Side-chain swaps in a minibinder against DinB

The site on the bacterial damage-inducible protein DinB posed a problem of mixed chemistry. Its helices placed histidines and charged side chains beside nonpolar ones, while its loops offered phenylalanine, methionine and arginine. A binder had to cover the greasy surfaces without leaving nearby polar groups buried and unpaired.

Target sequence: MKEHLISLYEYGDWVNQRLLKPAADLTQEQFTREVGAGFGSVHLTLAHILGAEELWFARWQGLSPKTMLSPSEAPTISVMRERWAALSEERRAYLVNLSEADLAAIVHWTNMRGQPYALPRWQVILHCANHSTHHRSEVAALLTQLGHEPESTDLLAFYLQRAGWQWEPTGRS

Starting binder, 66 residues: PKRLSRARREEVLRFLRELAEREGDDVDDLAWFVLNKYPELGTPDYIEEFWEMIYEVRAEYRRAHA

This is the structural model for those sequences.
Amino acid sequence: MKEHLISLYEYGDWVNQRLLKPAADLTQEQFTREVGAGFGSVHLTLAHILGAEELWFARWQGLSPKTMLSPSEAPTISVMRERWAALSEERRAYLVNLSEADLAAIVHWTNMRGQPYALPRWQVILHCANHSTHHRSEVAALLTQLGHEPESTDLLAFYLQRAGWQWEPTGRS
Amino acid sequence: PKRLSRARREEVLRFLRELAEREGDDVDDLAWFVLNKYPELGTPDYIEEFWEMIYEVRAEYRRAHA
Repeated sequence: MKEHLISLYEYGDWVNQRLLKPAADLTQEQFTREVGAGFGSVHLTLAHILGAEELWFARWQGLSPKTMLSPSEAPTISVMRERWAALSEERRAYLVNLSEADLAAIVHWTNMRGQPYALPRWQVILHCANHSTHHRSEVAALLTQLGHEPESTDLLAFYLQRAGWQWEPTGRS
Repeated sequence: PKRLSRARREEVLRFLRELAEREGDDVDDLAWFVLNKYPELGTPDYIEEFWEMIYEVRAEYRRAHA
């Protein structure tokens, strides 16, 4: 179980590189532009992913933060890269040191309203990976709409690349 | 504590309903996106109404997707 969770977060880091590269080529106006009704910008969506990952990492360890990262705390791709690199390093060390008993153990947390929840640690680790993948797909779509289509973010592409297969990008038109 | 105008409240509820259809009914997600669009709702004046609207939309969502 642990190895699959670690692999999913390695996948997330791999996708981050593929999204942040074209995102760094955006003008500040493009980065913050609201694209599509009611769902925000490349900036807001990336800040949400990073904030949620920081929030969940605290929750896995028995903390219950009352707030998430605001977009103003990560105003540029440079700041986002620094925060994500620090999180990824700490998170990998945490995951590597978990036992199977730790993964099966119940984590207790409260949401930002203060409502209590409890689930096995492996489920909340998997949830955070899945939540990030969902929003990373939104970032990829936003970048494509802005004319900065990223390289493929497909999990299959990640696995094939690690296995040494030559893979054509699925997003190539 | 204050209350939003009727028009402003309906604007926020419409945004929340559209957001829930795309992102689901997770309270932390809904709260995060709404506060970034309407930061005044996180102030003491509006925080009670803010949570009322979040849970109103979550209840609607759950009834529609039960």

All structures and binding outcomes here came from computation, and none was measured.

At the start, the binder's first helix lay against the target loop bearing F39, its second faced the surface around target H48, and its third met target M112 and R113. Each variant was built on the best design so far, called the baseline, and compared with it. Swapped positions always belong to the binder, and the residues they touched to the target.

1. The first variant swapped L to Y at position 19, in helix 1, where leucine rested against target F39. The swap was predicted to weaken binding. The complex could not be modelled reliably, so the tyrosine's contacts were unknown, but its larger ring may have been hard to fit beside F39.

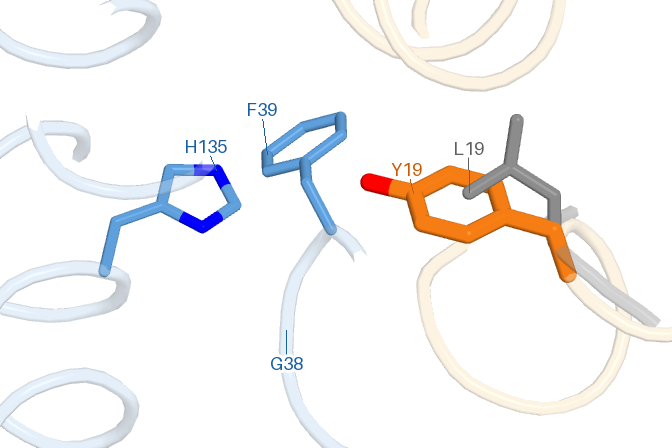
L to Y at position 19 near target G38, F39 and H135, with the old side chain in gray, the new one in orange and target residues in blue. Throughout, dashed lines are the polar contacts of just the one model drawn; the text follows the consensus of the predictions, so the two can differ.

2. D to W at position 28 came with W to T at position 32, both in helix 2. D28 had formed a salt bridge with target R59, touched M112 and hydrogen-bonded to its backbone. W32 had lain against L44, A47, H48, M68 and P71 and hydrogen-bonded to the L69 backbone. This variant underperformed the baseline in predicted binding. No dependable placement emerged, plausibly because two well-connected side chains were removed together.

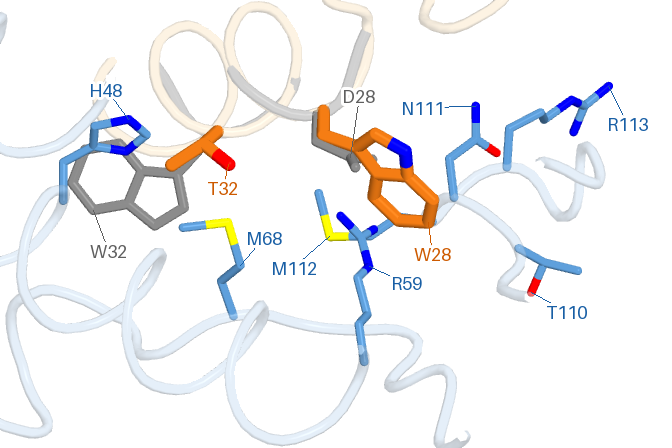
D to W at position 28 and W to T at position 32, overlaid on the baseline pose near target H48, R59, M68 and M112.

3. W to H at position 32 was paired with W to T at position 51. W32 had covered the patch around target H48, and W51, in helix 3, had leaned on M112 and R113. With these swaps, the binder's expected affinity fell. Its position on the target was uncertain. Both replacements were smaller and more polar, which probably cost nonpolar coverage.

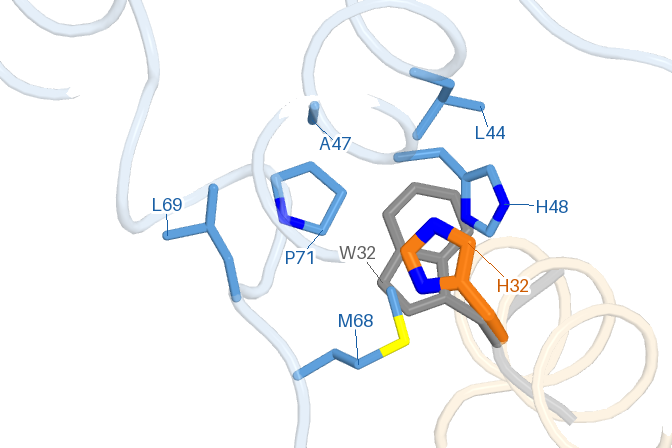
W to H at position 32, overlaid on the baseline pose near target L44, H48, M68 and P71.

4. W to F at position 51 altered only the ring lying against target M112 and R113. The binder ended up binding worse in the prediction, with no trustworthy model of its contacts. An aromatic ring alone was apparently insufficient, and the broader indole may have better covered those two long side chains.

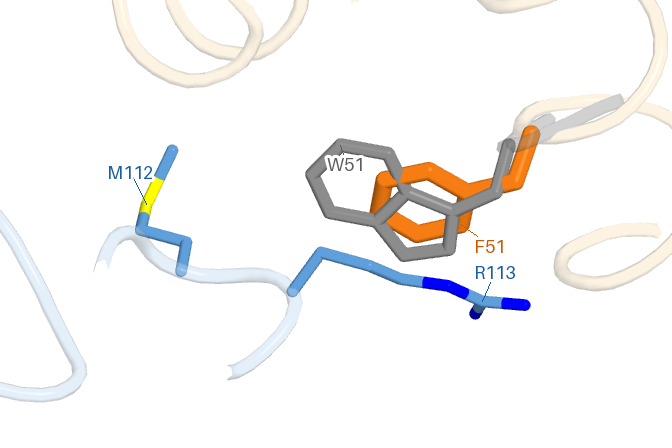
W to F at position 51 beside target M112 and R113.

5. R to W at position 22 accompanied F to L at position 33. R22 had touched target F39 and formed a salt bridge with E138, while F33 had rested on H48 and H135. The pair weakened predicted binding, and the binder could not be placed with confidence. Either a bulky ring at 22 or the missing ring at 33 could have been responsible.

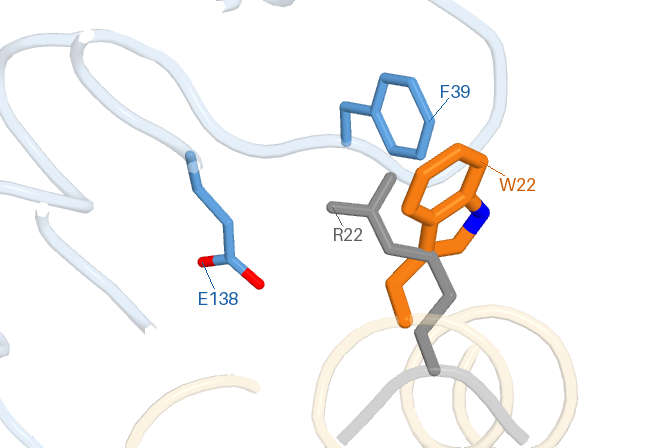
R to W at position 22 beside target F39 and E138.

6. R to L at position 22 was combined with Y to D at position 55. R22 had engaged target F39 and E138, and Y55 had lain against R113 and Q115, hydrogen-bonding to the latter. This variant was predicted to outperform the baseline and replaced it. L22 kept the F39 contact without the salt bridge, while D55 formed one with R113. Elsewhere, binder V27 reached target N111, and binder N36 left L44. The new charge pair may have helped, though neither swap was tested alone.

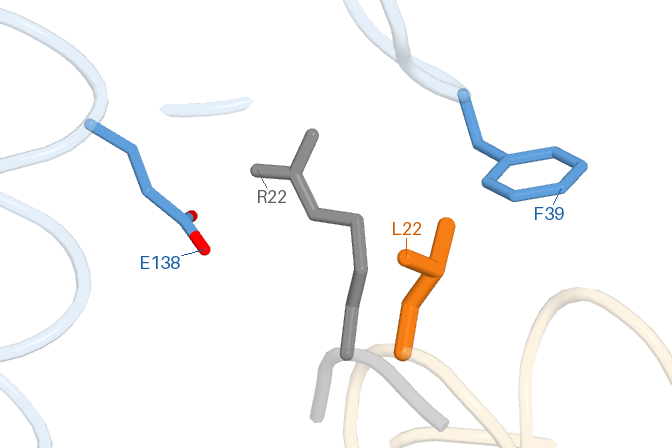
R to L at position 22 beside target F39 and E138.

7. E to H at position 23 and D to L at position 29 replaced two acids facing histidines. E23 had hydrogen-bonded to target H134, close to the like-charged E138, and D29 to H48 and H131. With both swaps in place, computed affinity dropped. H23 touched F39, and L29 only grazed H48 and H135. The lost hydrogen bonds likely outweighed any relief of charge repulsion.

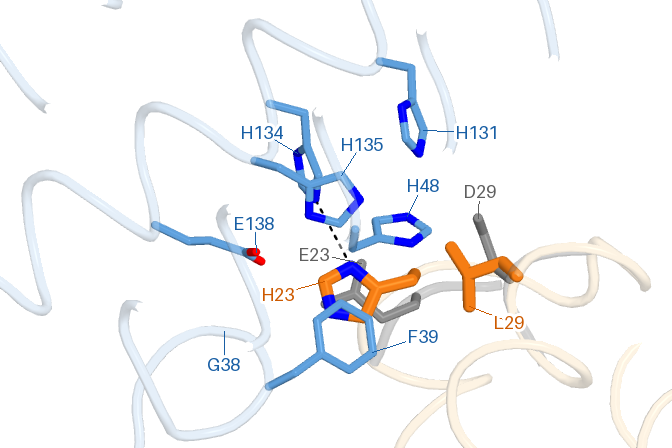
E to H at position 23 and D to L at position 29 near target F39, H48, H131, H134, H135 and E138.

8. V to G at position 27 came with W to F at position 32. V27 had touched target N111 and R113, and W32 had occupied its patch around H48. The binder came out worse in modelled binding. G27 made no lasting contact, and F32 kept the tryptophan's packing partners but lacked the NH for bonding to the L69 backbone. Binder L19 picked up F39, and binder N36 traded P71 for L44. The missing hydrogen bond or glycine's flexibility in a helix could have mattered.

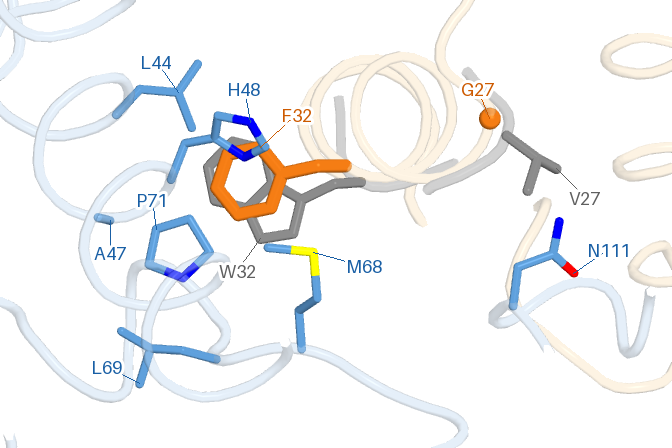
W to F at position 32 and V to G at position 27 near target H48, M68, L69, P71 and N111.

9. L to V at position 22 shortened a side chain touching target F39, and W to L at position 32 removed the ring spanning L44, A47, H48, M68 and P71. The swaps greatly weakened predicted binding. V22 still met F39, but L32 retained only H48, the binder shifted, and its F33 gained H135. Leucine was probably too small for the patch, although valine may have contributed.

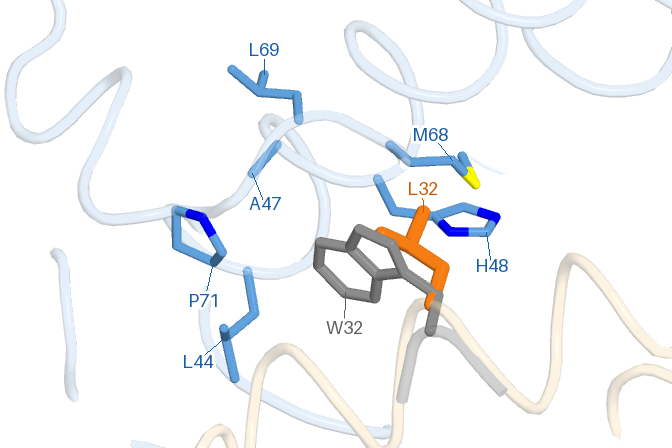
W to L at position 32 among target L44, A47, H48, M68, L69 and P71.

10. D to P at position 29 was paired with D to T at position 55. D29 had hydrogen-bonded to target H48 and H131, and D55 had paired with R113. This variant fell short of the baseline in computed binding. P29 scarcely reached H48, T55 offered R113 a hydrogen bond instead of a salt bridge, and binder L19 gained F39. Beyond the lost charges, proline may have strained helix 2.

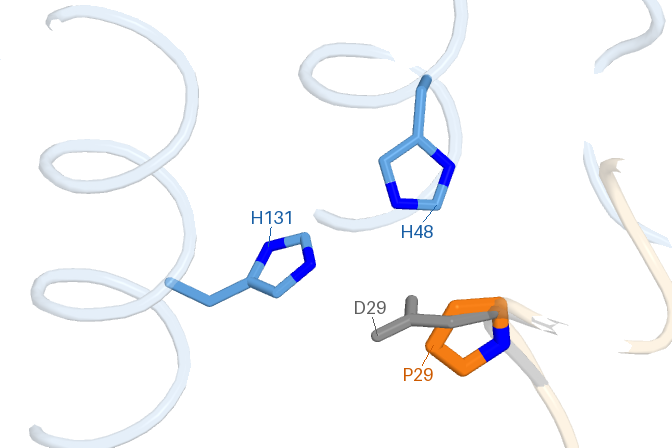
D to P at position 29 beside target H48 and H131.

11. D to E at position 28 lengthened the acid that held target R59 and M112, while D to G at position 55 removed the partner of R113. With these swaps, expected affinity fell steeply, and no reliable complex was obtained. Position 28 may have needed aspartate's exact reach, but glycine could also have loosened helix 3.

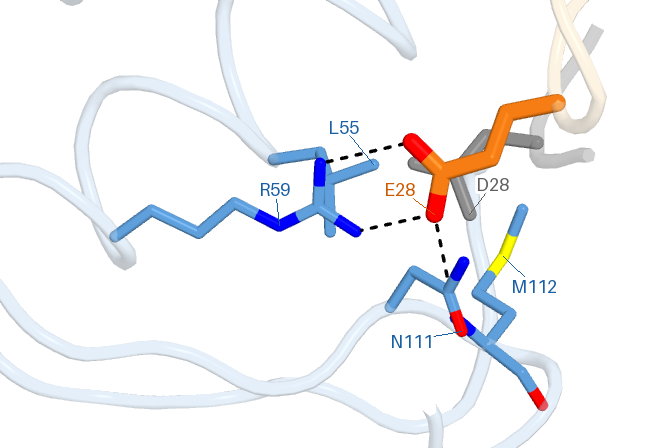
D to E at position 28 near target L55, R59, N111 and M112.

12. E to A at position 18 and L to P at position 19 changed two residues without consistent target contacts in this baseline. The binder ended up far worse in predicted binding, and its placement was unresolved. Direct contacts did not explain this. Proline, which lacks a backbone NH, may have disrupted helix 1.

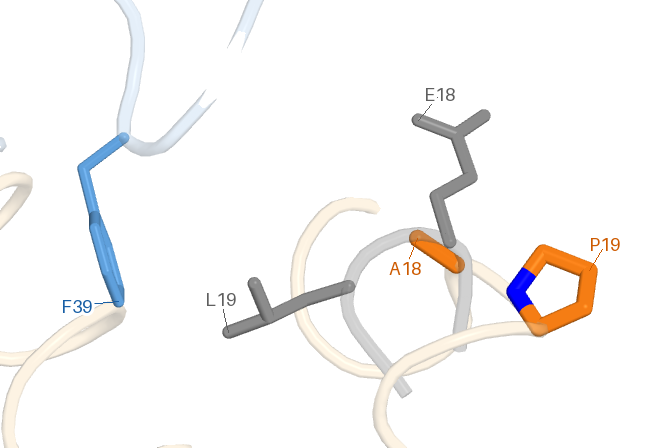
E to A at position 18 and L to P at position 19 near target F39.

13. N to A at position 36 trimmed a helix 2 residue that touched target P71. The swap strengthened predicted binding and entered the baseline. A36 touched the same proline, so no new partner accounted for the gain. Alanine favors helices, and its methyl group probably suited the nonpolar ring better than an amide did.

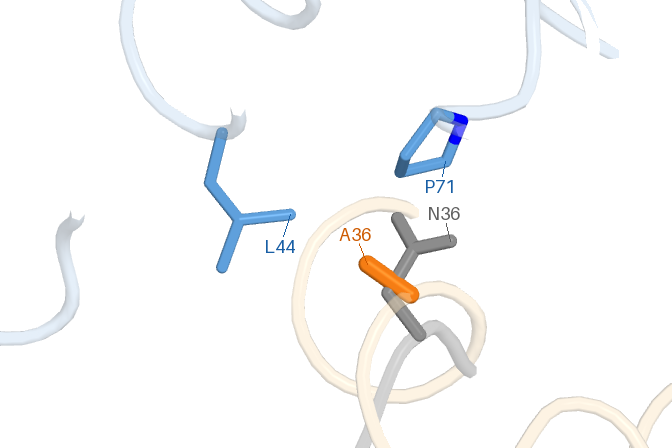
N to A at position 36 beside target L44 and P71.

14. E to I at position 18 replaced a glutamate that now lay against target F39. This variant roughly matched the baseline in modelled binding and was not kept. I18 had no persistent contact, while binder F33 picked up F39, suggesting that position 18 contributed little.

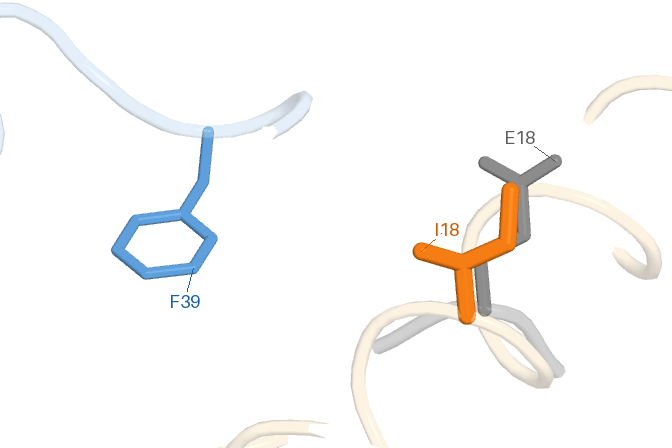
E to I at position 18 near target F39.

15. W to Y at position 51 came with D to S at position 55. W51 had covered target M112 and R113, and D55 had formed its salt bridge with R113. With this pair, predicted affinity dropped sharply. Y51 held only R113, S55 made no stable contact, and binder V27 lost R113. The hold on this loop seemed to loosen at several points, consistent with the result for phenylalanine at 51.

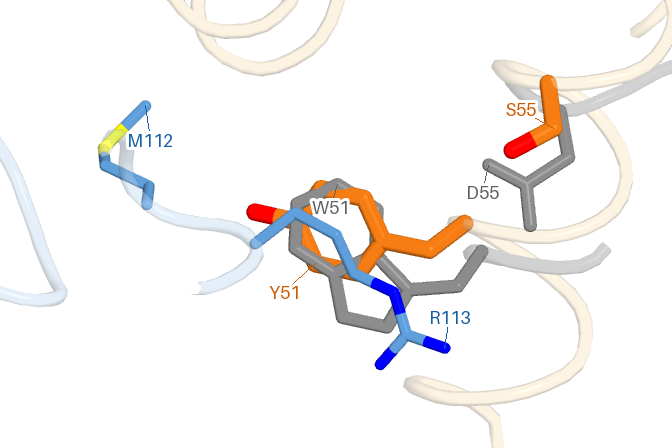
W to Y at position 51 and D to S at position 55 beside target M112 and R113.

16. L to V at position 19 and D to E at position 55 altered the residues meeting target F39 and R113, respectively. The binder was predicted to bind about as well as before, and the baseline stood. V19 kept F39, but E55 lost the salt bridge and merely brushed Q115. Binder E18 also lost F39, and binder V27 lost R113. The salt bridge thus appeared dispensable here, perhaps because a negative charge remained in the vicinity.

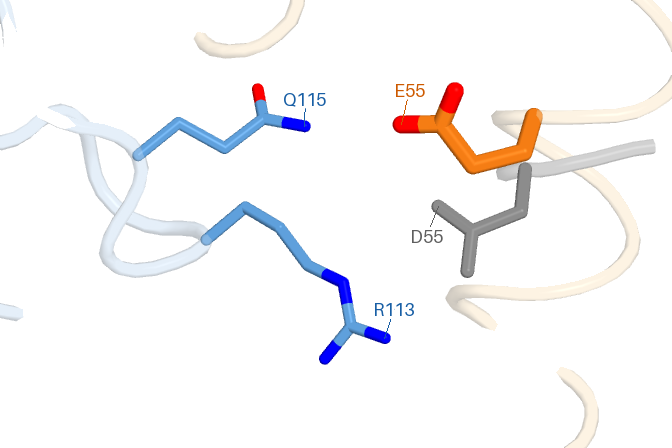
D to E at position 55 near target R113 and Q115.

17. E to R at position 18 accompanied D to N at position 28. E18 had touched target F39, and D28 had engaged R59 and M112. The swaps weakened computed binding by a large margin. R18 still met F39, now joined by binder F33, but N28 only skimmed target L55, R59, M68, N111 and M112, and binder V27 lost R113. Losing the charge opposite R59 was a likely cause, though the charge reversal at 18 could not be excluded.

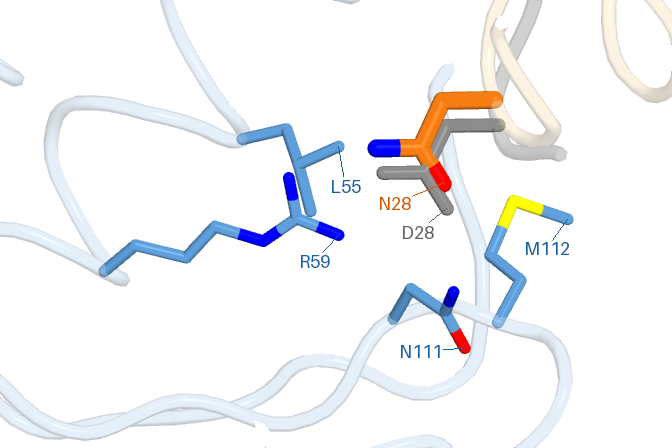
D to N at position 28 near target L55, R59, N111 and M112.

18. A to Y at position 36 put a large ring where a methyl group had touched target P71. This variant underperformed the baseline in predicted binding, even though Y36 reached both L44 and P71. Since alanine also ranked above asparagine, the position seemed to favor a small side chain over added contact.

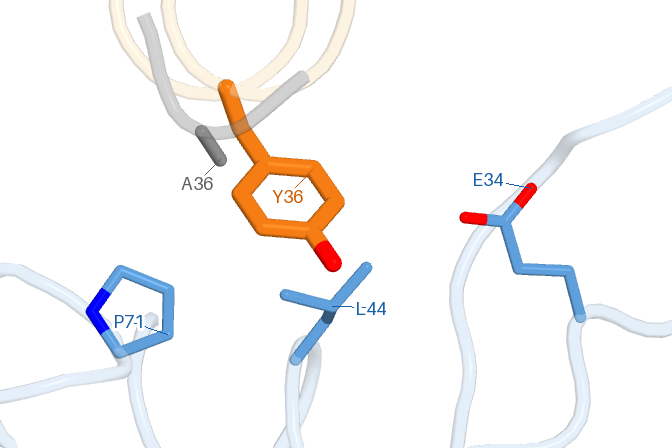
A to Y at position 36 near target E34, L44 and P71.

19. F to Q at position 15 was combined with L to R at position 22. F15 had rested on target F39, and L22 on G38 and F39. With both swaps, expected affinity rose greatly, and both were kept. Q15 had no regular contact, while R22 lay along target G36 and A37 and hydrogen-bonded to the G38 backbone, instead of pairing with E138 as it had at the start. Binder D29, W32 and F33 all gained F39, while binder E18 lost it and F33 left H48. Target F39 seemed to settle against helix 2, a change that could not be credited to either swap alone.

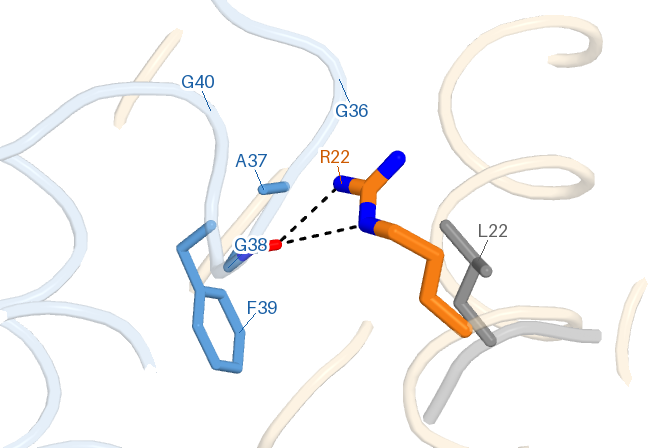
L to R at position 22 beside target G36, A37, G38, F39 and G40.

The best design overall was variant 19: PKRLSRARREEVLRQLRELAEREGDDVDDLAWFVLAKYPELGTPDYIEEFWEMIDEVRAEYRRAHA

It ranked far above the start in predicted binding, and its interface was modelled with confidence. It carried F to Q at position 15, N to A at position 36 and Y to D at position 55, with position 22 back at its original arginine.

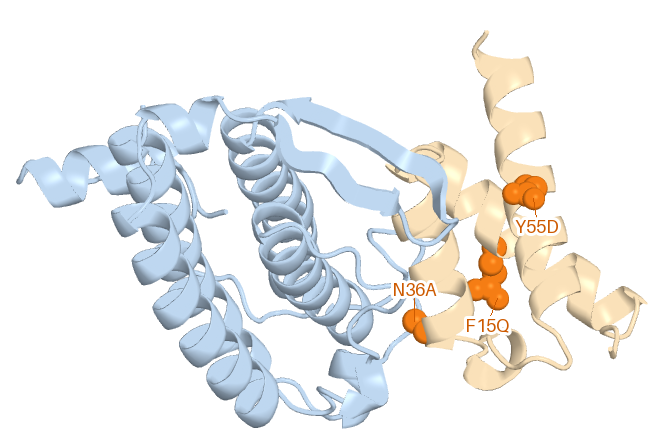
The final complex, with the target in pale blue, the binder in pale orange and side chains that differ from the start as orange spheres.

The predictions favored a binder anchored through helix 2. Tryptophan at 32 covered the largely nonpolar patch around target H48 and bonded to the L69 backbone, aspartate at 28 met R59 and the M112 backbone, and small alanine at 36 suited P71. Acids at 29 and, in helix 1, at 23 supplied hydrogen bonds to target histidines. On one flank, target M112 and R113 were best served by tryptophan at 51 with an acid at 55. On the other, the F39 loop favored a modest aliphatic residue at 19, and arginine at 22 when combined with glutamine at 15.

Single swaps argued against tyrosine at 19 or 36 and against shrinking the ring at 51. Paired swaps, with less certainty about each position, argued against smaller residues at 32, replacing the aspartates at 28 and 29, and putting proline or glycine into the binder's helices.